The target is a putative GTP cyclohydrolase 1 type 2 from Eubacteriales, possibly a single domain of it: MDLSNITQVKLEIYTPAEYIVVLRDSLTALGACKIGSYDHVISWQETKGCWRPLEDSNPFQGEKGSICTGEEVKLEVRCPVGLVSEAQKVIREIHPYEEPVINIIPLINDWFE

The starting binder is an antibody Fv: VH: QVQLQESGPGLVKPSETLSLTCTVSGFPMKKYPLHWVRQAPGKGLEWLGVIFGLKYPYYNTPFTSRLTISVDTSKNQFSLKLSSVTAADTAVYYCARSGDNVLDHWGQGTLVTVSS VL: EIVLTQSPDFQSVTPKEKVTITCRASQSVSSNLHWYQQKPDQSPKLLIKHASTLESGIPSRFSGSGSGTDFTLTINSLEAEDAATYYCQQMYFAPLTFGQGTKLEIK

This is the structural model for those sequences.
């Protein structure tokens, strides 16, 4: 797969629901979250997760050595490839977790235009 | 031990800027959203705004043109500035933090009266 | 904006009775609804978080239930010290909003 022809990615951001609106607004200000003539375009779904904080961690939630569970949302955002580095910086500045889960998924939509 | 304490002048003249400071201790300011809430005498609670990650604010719609929330980490403080005040801004002002999607710690509140 | 409507606005109650306060959201807030107690000249005090989780140090006579749009705070055997104003509050989607309050008085 030739990734040099990718112009857009999908960001998947796992976050407490409190952060949905500030992430939407901050990423829109960077130029993400835009589809055609619409901006502030995001979607999310409620999700449950689990994790085990390791001994060298500083967890926002949970007890080291124990498997914890929690509820979050999966926030999905379309982002131009050129903005991904700055988007990750903004997300990490806002997000409460030491190691937030941010998935970067290439989109091939432009290949079919 | 998590603590929040409001401070500032109790009397502000109409059309001037209301300025309050909340001094915090017992938690890292960067990791917890920091909020201002107010309550007019005899009325309900009104959320004013929040600041995330020390520099990403979100303000309630009626206040977007008048409200500024900022942080001074060197003093363990965050502040509220509300411009162009009227008698309608007379209220007890609370600072608070949120954790795990709930306002879990509140300051004691400070009364601000807007009067000539 | 998500509007929270509490019922009733005011209730005069007899000690030892069961009291129910409801909160209805204009759209789903999932389980991100919290209940606060406020006594005169005091800050709000968290009672119930995430619809049904009792905050540490709160008496077990308090309980909460619901999800989505319809929520209930229950006081199972009212005590005189429970005379206060009760607020629901959602934190699922900004702006954060409170219900208008329910004032409980002792007969």
């Amino acid at each position: 797969m030739d990734l040099s022809n990718i112009t857009q990615v999908k960001l998947e951001i796992y976050t407490p629901a409190e952060y949905i609106v500030v992430l939407r607004d901050s990423l829109t200000a960077l130029g993400a979250c835009k589809i055609g003539s619409y901006d502030h375009v995001i979607s999310w779904q409620e999700t449950k997760g689990c994790w085990r904080p390791l001994e060298d961690s500083n967890p926002f939630q949970g007890e080291k050595g124990s498997i914890c569970t929690g509820e979050e949302v999966k926030l999905e955002v379309r982002c131009p490839v050129g903005l991904v580095s700055e988007a990750q910086k903004v997300i990490r500045e806002i997000h409460p977790y030491e190691e937030p889960v941010i998935n970067i998924i290439p989109l091939i939509n432009d290949w079919f235009e | 031990q998590v603590q929040l304490q409001e401070s500032g002048p109790g009397l502000v003249k109409p059309s001037e800027t209301l300025s309050l400071t909340c001094t915090v201790s017992g938690f890292p300011m960067k990791k917890y959203p920091l909020h201002w809430v107010r309550q007019a005498p005899g009325k309900g609670l009104e959320w004013l705004g929040v600041i995330f990650g020390l520099k990403y604010p979100y303000y309630n719609t009626p206040f977007t043109s008048r409200l500024t929330i900022s942080v001074d980490t060197s003093k363990n403080q965050f502040s509220l500035k509300l411009s162009s005040v009227t008698a309608a801004d007379t209220a007890v002002y609370y600072c608070a933090r949120s954790g795990d999607n709930v306002l879990d710690h509140w300051g004691q509140g400070t009364l601000v009266t807007v009067s000539s | 904006e998500i509007v929270l409507t509490q019922s009733p606005d005011f209730q005069s109650v007899t000690p030892k009775e069961k009291v129910t306060i409801t909160c209805r959201a204009s759209q789903s807030v999932s389980s991100n609804l919290h209940w606060y107690q406020q006594k005169p000249d005091q800050s709000p005090k968290l009672l119930i978080k995430h619809a049904s989780t009792l905050e540490s140090g709160i008496p077990s006579r308090f309980s909460g239930s619901g999800s989505g749009t319809d929520f209930t705070l229950t006081i199972n055997s009212l005590e005189a010290e429970d005379a206060a104003t009760y607020y629901c509050q959602q934190m699922y989607f900004a702006p954060l909003t409170f219900g208008q309050g329910t004032k409980l008085e002792i007969k």

The site centers on target residues 16–26, a largely helical stretch where acidic Glu18 lies beside Ala17, Tyr19, Ile20, Val21 and Val22. The light chain also reaches the target's strand residues Trp44 and Glu46, while the heavy chain reaches a loop bearing Phe60 and Gln61 and a helix bearing Val90, Glu93 and Ile94.

Numbering is sequential along each chain, and residues without a heavy-chain or light-chain label belong to the target. Each trial edits the best design so far, called the template. Structures and effects are computed rather than measured, each effect coming from a comparison of how predicted interfaces score.

## Trial 1: Edits in three loops

Heavy-chain p.Tyr32Phe and p.Ser98His, with light-chain p.Phe93Trp and p.Ala94Ile, are predicted to weaken binding greatly. In the template, heavy-chain Ser98 hydrogen-bonds to Glu18, and both light-chain positions rest on Val21. The variant cannot be placed reliably. Enlarging these three side chains may crowd the site, but no single edit can be blamed.

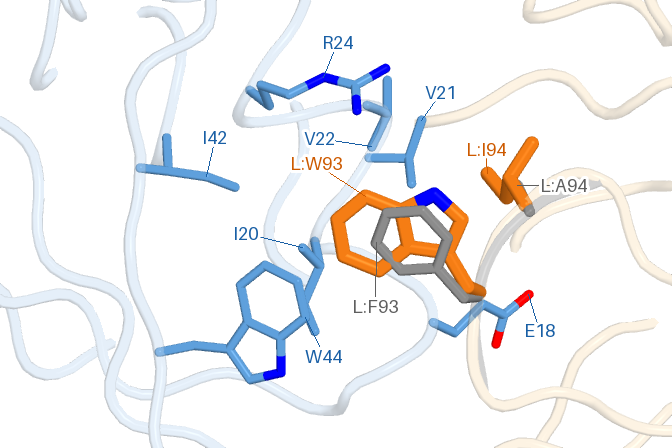
Light-chain p.Phe93Trp and p.Ala94Ile are overlaid on the template's pose near Ile20, Val21 and Trp44, with old side chains gray, new ones orange and target residues blue. Here and below, any dashes link polar atoms that lie close in one sampled model; the text follows the consensus of the predictions, so the two can differ.

## Trial 2: Leucine in CDR-H2

Heavy-chain p.Phe52Leu is computed to be highly unfavorable. The original ring lies against Glu18, Tyr19 and Val22, and without it no dependable complex emerges. Leucine is also hydrophobic, so the ring's breadth and flatness probably matter.

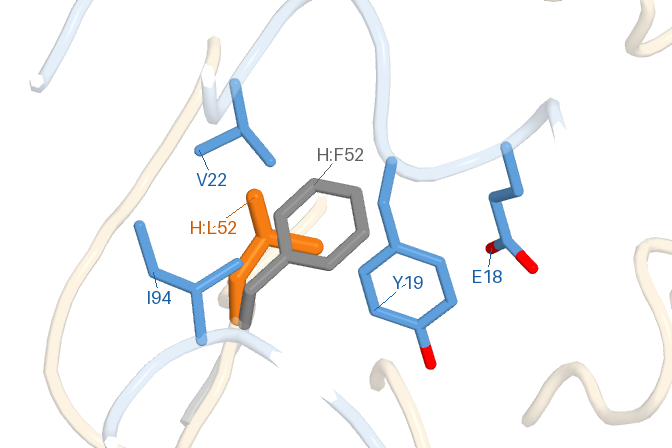
Heavy-chain p.Phe52Leu is overlaid on the template's pose beside Glu18, Tyr19 and Val22.

## Trial 3: Lysine in CDR-H2

With heavy-chain p.Phe52Lys, computed binding goes down sharply. Lysine could in principle pair with Glu18, but the variant's placement is uncertain. A slender, charged chain seems a poor substitute for a ring against Tyr19 and Val22.

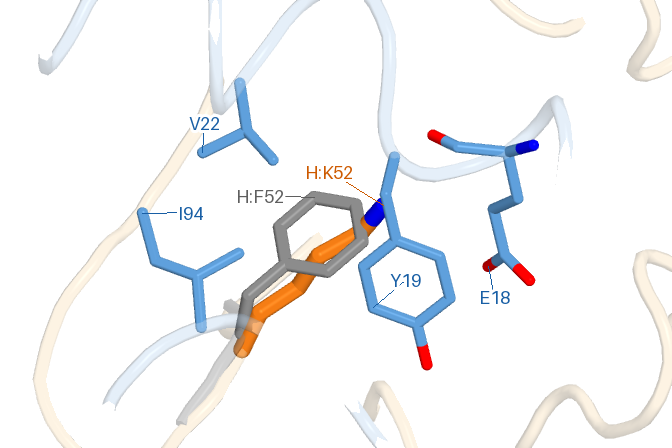
Heavy-chain p.Phe52Lys is superimposed on the template's pose near Glu18, Tyr19 and Val22.

## Trial 4: Lysine in CDR-L3

Light-chain p.Tyr92Lys is far inferior by the score. Tyrosine covers Ala17 and hydrogen-bonds to Trp44 and Glu46, whereas the variant has no trustworthy pose. Lysine complements the charge of Glu46 but presumably cannot supply both packing and precisely placed hydrogen bonds.

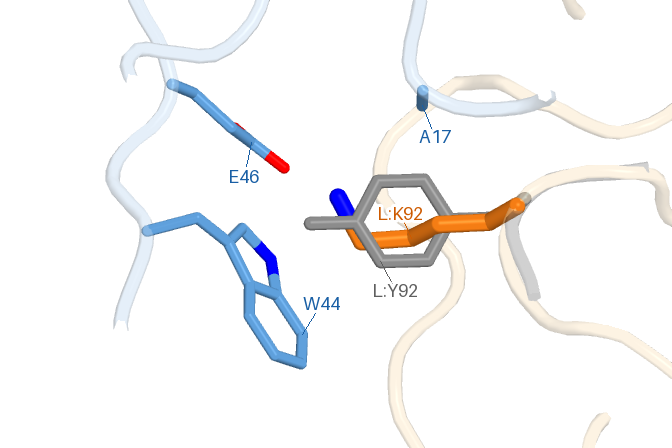
Light-chain p.Tyr92Lys is overlaid on the template's pose beside Ala17, Trp44 and Glu46.

## Trial 5: Alanine in CDR-H1

After heavy-chain p.Tyr32Ala, predicted binding is essentially unchanged, and the template stays. Tyrosine leans on Phe60, while alanine makes no persistent contact. This particular aromatic pairing appears to contribute little.

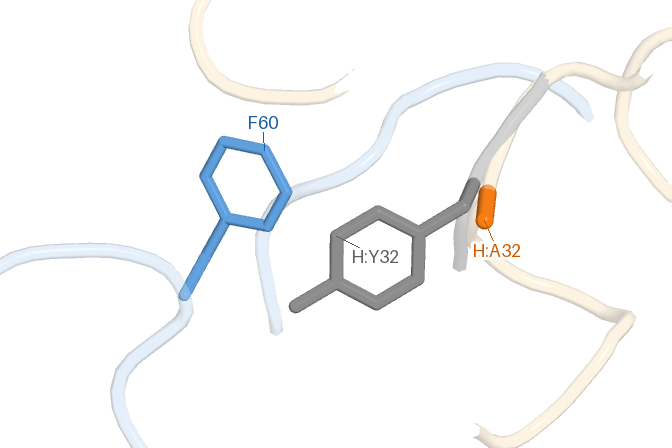
Heavy-chain p.Tyr32Ala is shown with Phe60.

## Trial 6: Basic and branched residues

Heavy-chain p.Asn101Lys, with light-chain p.Asn32Ile, p.Met91Arg and p.Ala94Val, is predicted to weaken binding severely. Light-chain Arg91 gains a salt bridge to Glu18. However, heavy-chain residue 101 shifts its packing from Glu18 to Ala17, heavy-chain Asp100 loses its hydrogen bond to Gln61, and light-chain Phe93 leaves Ile20. The new charge pair apparently cannot offset the accompanying changes.

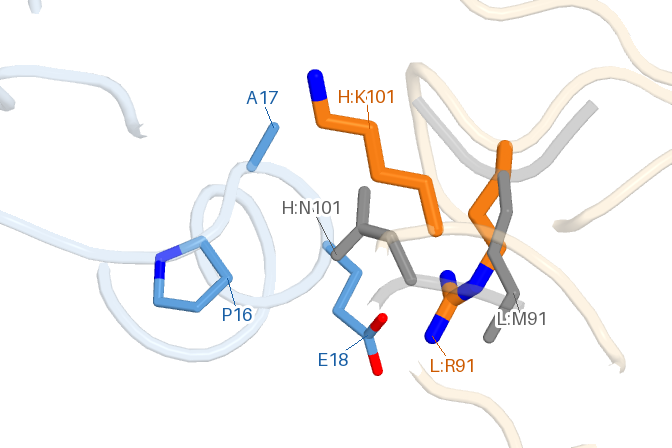
Heavy-chain p.Asn101Lys and light-chain p.Met91Arg appear with Pro16, Ala17 and Glu18.

## Trial 7: CDR-H1 and CDR-L3

Heavy-chain p.Tyr32Ile and p.Pro33Glu, with light-chain p.Phe93Leu and p.Ala94Ser, are computed to be strongly unfavorable. No reliable arrangement is found. Heavy-chain Pro33 normally sits against Glu18 and Tyr19, so glutamate there may be repelled, and serine offers Val21 a more polar neighbor. Neither explanation is tested separately.

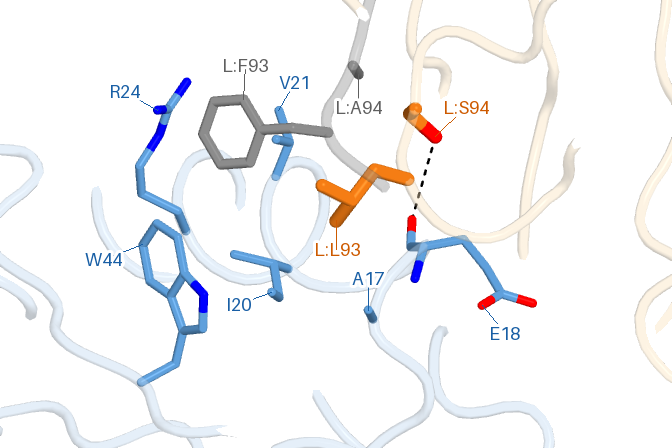
Light-chain p.Phe93Leu and p.Ala94Ser appear with Ile20, Val21 and Trp44.

## Trial 8: Histidine in CDR-H3

Predicted binding is reduced by heavy-chain p.Asn101His. Asparagine hydrogen-bonds to the backbone of Glu18; histidine bonds to Glu18 through its own backbone and also reaches Pro16. Meanwhile, heavy-chain Pro33 and Phe52 lose their packing against Glu18, and heavy-chain Tyr32 leaves Phe60. The bulkier residue may displace the neighboring loops.

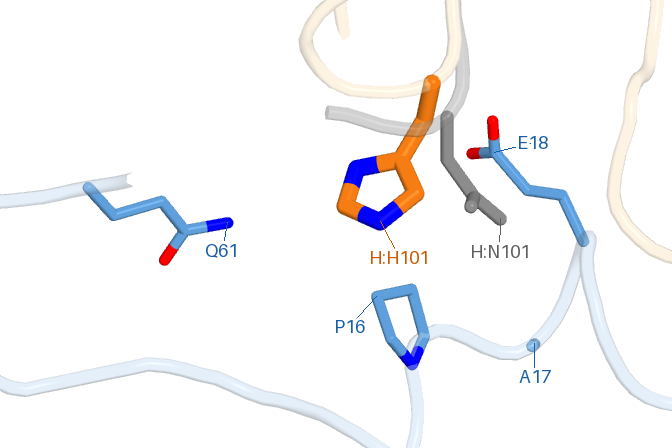
Heavy-chain p.Asn101His is shown with Pro16, Ala17 and Glu18.

## Trial 9: Glutamine in CDR-H2

Heavy-chain p.Tyr58Gln is predicted to strengthen binding and enters the template. Tyrosine rests on Val21, whereas glutamine only grazes Val21 and Val22, which does not explain the gain. Heavy-chain Tyr56 newly meets Ser26, suggesting that the slimmer neighbor lets the loop settle differently.

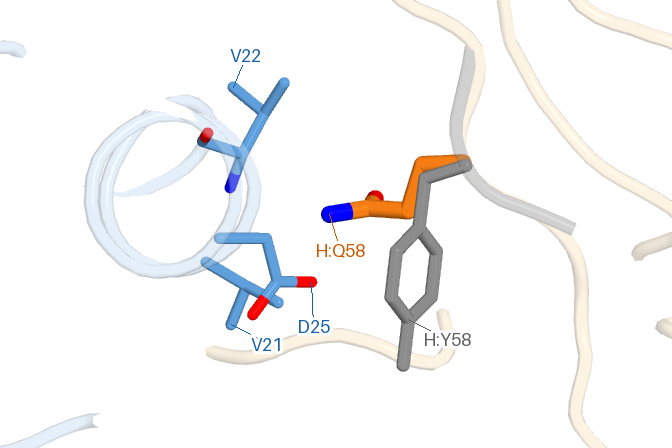
Heavy-chain p.Tyr58Gln is shown with Val21, Val22 and Asp25.

## Trial 10: Lysine in CDR-L1

Light-chain p.Ser31Lys leaves predicted binding about the same and is not retained. Serine brushes Glu71, but lysine finds no lasting partner, and heavy-chain Asn101 loses its packing against Glu18. Placing opposite charges near each other does not ensure a salt bridge.

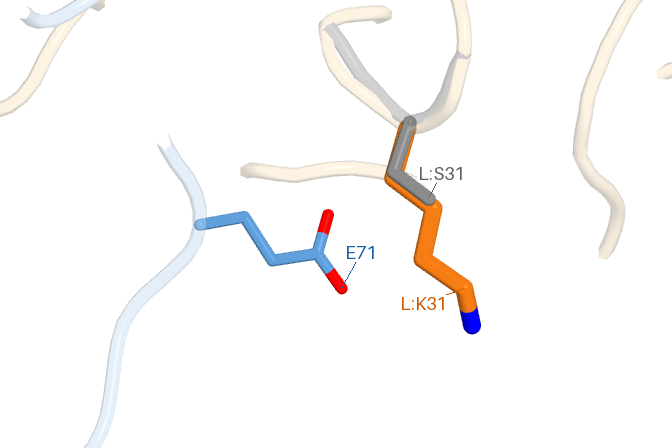
Light-chain p.Ser31Lys is shown with Glu71.

## Trial 11: Both CDR3 loops

Computed binding goes down with heavy-chain p.Ser98Gln and light-chain p.Tyr92Thr. Glutamine gives up serine's hydrogen bond to Glu18, and the short threonine gives up tyrosine's bonds to Trp44 and Glu46. Heavy-chain His35 and Phe52 also lose contacts with Glu18. Either edit could account for the decline.

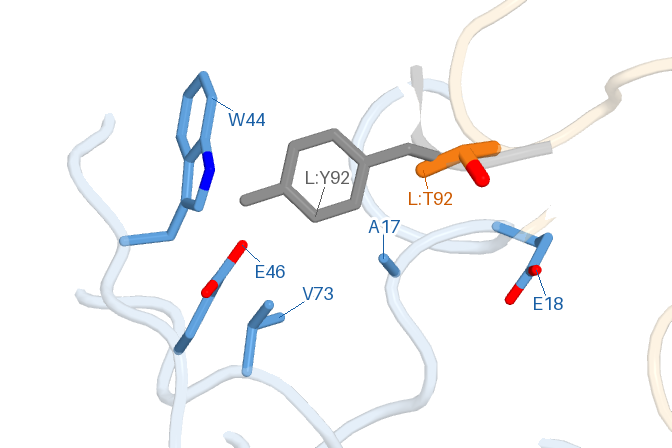
Light-chain p.Tyr92Thr appears with Ala17, Glu18, Trp44 and Glu46.

## Trial 12: Adjacent CDR-L3 positions

The combination of light-chain p.Tyr92Arg and p.Phe93Thr is markedly inferior by the score. It removes the rings that together cover Ala17, Ile20, Val21, Trp44 and Glu46, and leaves the binding geometry unresolved. Two polar replacements probably match this largely nonpolar surface poorly.

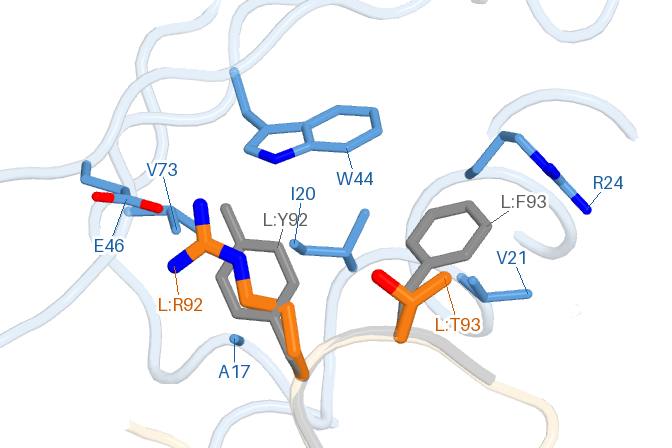
Light-chain p.Tyr92Arg and p.Phe93Thr are overlaid on the template's pose near Ala17, Ile20, Val21, Trp44 and Glu46.

## Trial 13: Phenylalanine and leucine

Heavy-chain p.Asp100Phe and light-chain p.Phe93Leu are together computed to be favorable, and both join the template. The heavy-chain edit trades a hydrogen bond to Gln61 for packing against Phe60 and Gln61. The light-chain leucine preserves contact with Ile20, Val21 and Trp44. Burial of the target loop is a plausible source of the gain, although the edits are not isolated.

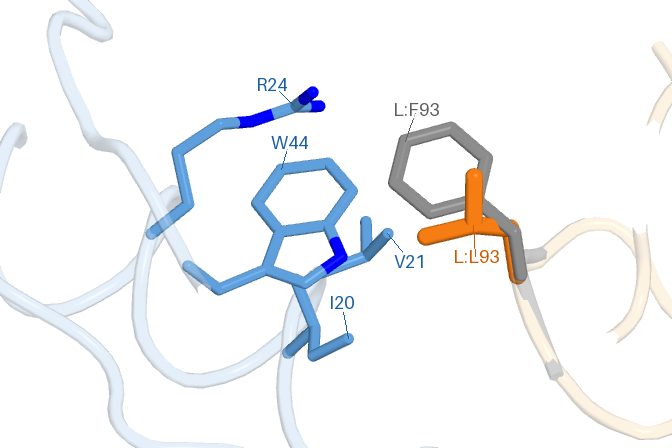
Light-chain p.Phe93Leu is shown with Ile20, Val21 and Trp44.

## Trial 14: Around the central helix

With heavy-chain p.Phe52Tyr and p.Asn101Gly and light-chain p.Met91Leu and p.Ala94Leu, predicted binding is improved, and all four edits pass into the template. Heavy-chain Tyr52 keeps the ring's contacts and adds a hydrogen bond to the Glu18 backbone, a role previously filled by heavy-chain Asn101. The replacement glycine bonds to Glu18 through its own backbone, and the light-chain leucines maintain packing against Glu18 and Val21.

Elsewhere, heavy-chain Gln58 now hydrogen-bonds to Asp25 and heavy-chain Lys31 meets Phe60, though heavy-chain Pro33 and His35 lose contacts with Glu18. The credit belongs to the set as a whole.

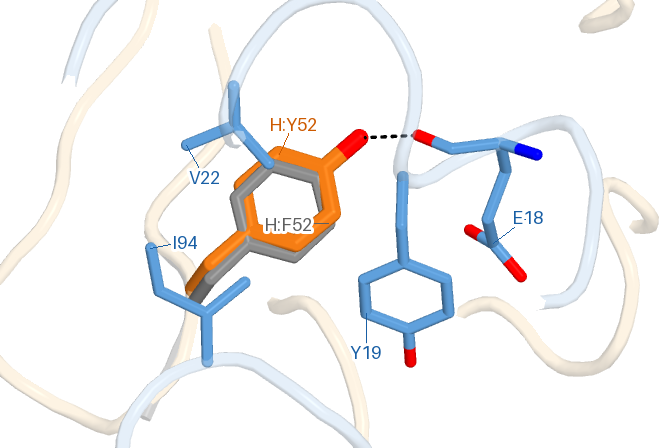
Heavy-chain p.Phe52Tyr is shown with Glu18, Tyr19 and Val22.

## Trial 15: Rings and arginines

Heavy-chain p.Gly53Tyr and p.Gln58Phe, with light-chain p.Ser30Arg and p.Tyr92Arg, are predicted to weaken binding substantially. Both arginines form salt bridges with Glu46, light-chain Arg30 also pairs with Glu71, and the new tyrosine touches Glu93. However, the hydrogen bonds to Asp25 and Trp44 disappear, as does some CDR-H1 packing on Tyr19 and Phe60. Surface salt bridges must repay the cost of shedding water, which may leave too little to cover these losses.

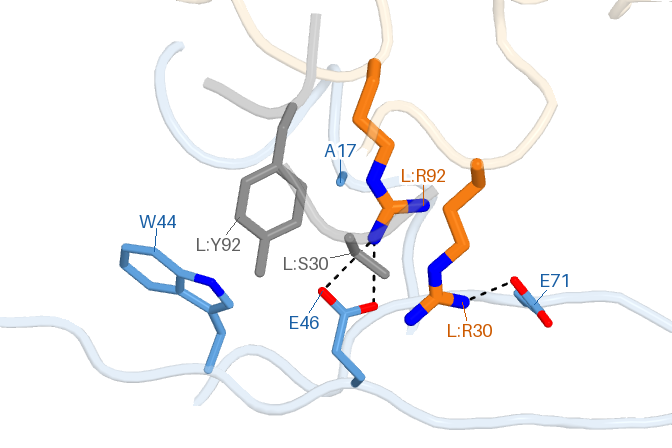
Light-chain p.Tyr92Arg and p.Ser30Arg appear with Ala17, Trp44, Glu46 and Glu71.

## Trial 16: Three reversions and a serine

Computed binding goes down with heavy-chain p.Gln58Tyr, p.Phe100Asp and p.Gly101Ser and light-chain p.Leu91Met. Serine and methionine still engage Glu18, but tyrosine forfeits the bond to Asp25. Aspartate regains its hydrogen bond to Gln61 at the expense of packing on Pro16, Phe60 and Gln61, and heavy-chain Lys31 and Tyr32 also leave Phe60. The result is consistent with a benefit from covering that loop.

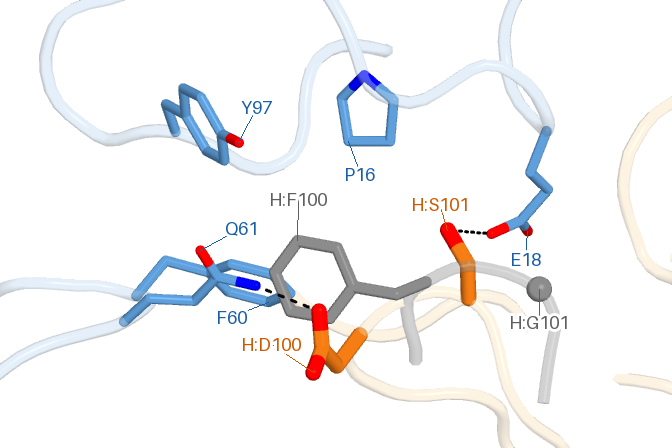
Heavy-chain p.Phe100Asp and p.Gly101Ser appear with Pro16, Glu18, Phe60 and Gln61.

## What the target wants

The best design comes from trial 14 and is far superior to the start by the score, with a confidently predicted interface. It carries heavy-chain p.Phe52Tyr, p.Tyr58Gln, p.Asp100Phe and p.Asn101Gly, and light-chain p.Met91Leu, p.Phe93Leu and p.Ala94Leu.

Its sequence is: VH: QVQLQESGPGLVKPSETLSLTCTVSGFPMKKYPLHWVRQAPGKGLEWLGVIYGLKYPQYNTPFTSRLTISVDTSKNQFSLKLSSVTAADTAVYYCARSGFGVLDHWGQGTLVTVSS VL: EIVLTQSPDFQSVTPKEKVTITCRASQSVSSNLHWYQQKPDQSPKLLIKHASTLESGIPSRFSGSGSGTDFTLTINSLEAEDAATYYCQQLYLLPLTFGQGTKLEIK

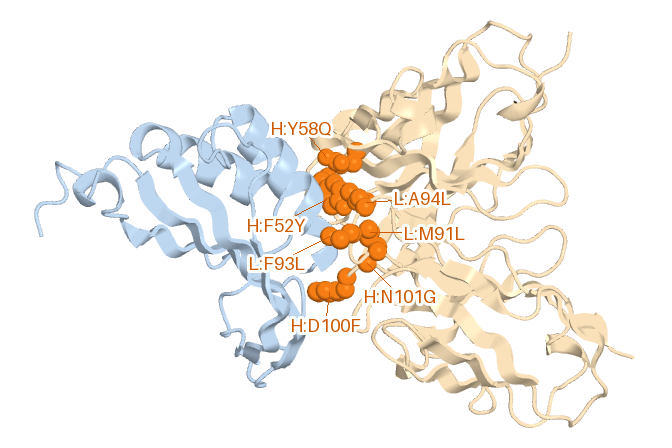
The final complex shows the target in pale blue and the binder in pale orange, with side chains that differ from the start as orange spheres.

The predictions most clearly favor two aromatic anchors: a ring at heavy-chain 52 against Glu18, Tyr19 and Val22, and light-chain Tyr92 bonding to Trp44 and Glu46. Around Glu18 they favor small, neutral hydrogen-bond partners at heavy-chain 98 and 101, beside a nonpolar light-chain 91. Glutamine suits heavy-chain 58. Combined edits support phenylalanine at heavy-chain 100 over Phe60, and leucines at light-chain 93 and 94 against Ile20, Trp44 and Val21. Heavy-chain Lys55 and Tyr56 hold Glu93 in both the starting and final models, but their importance is untested.

The predictions argue against removing either anchor, adding bulk at heavy-chain 98 or 101, or making the CDR-L3 patch polar. Despite the site's many acidic residues, no variant with added lysine or arginine improves predicted binding, so close packing and neutral hydrogen bonds are the better-supported choice.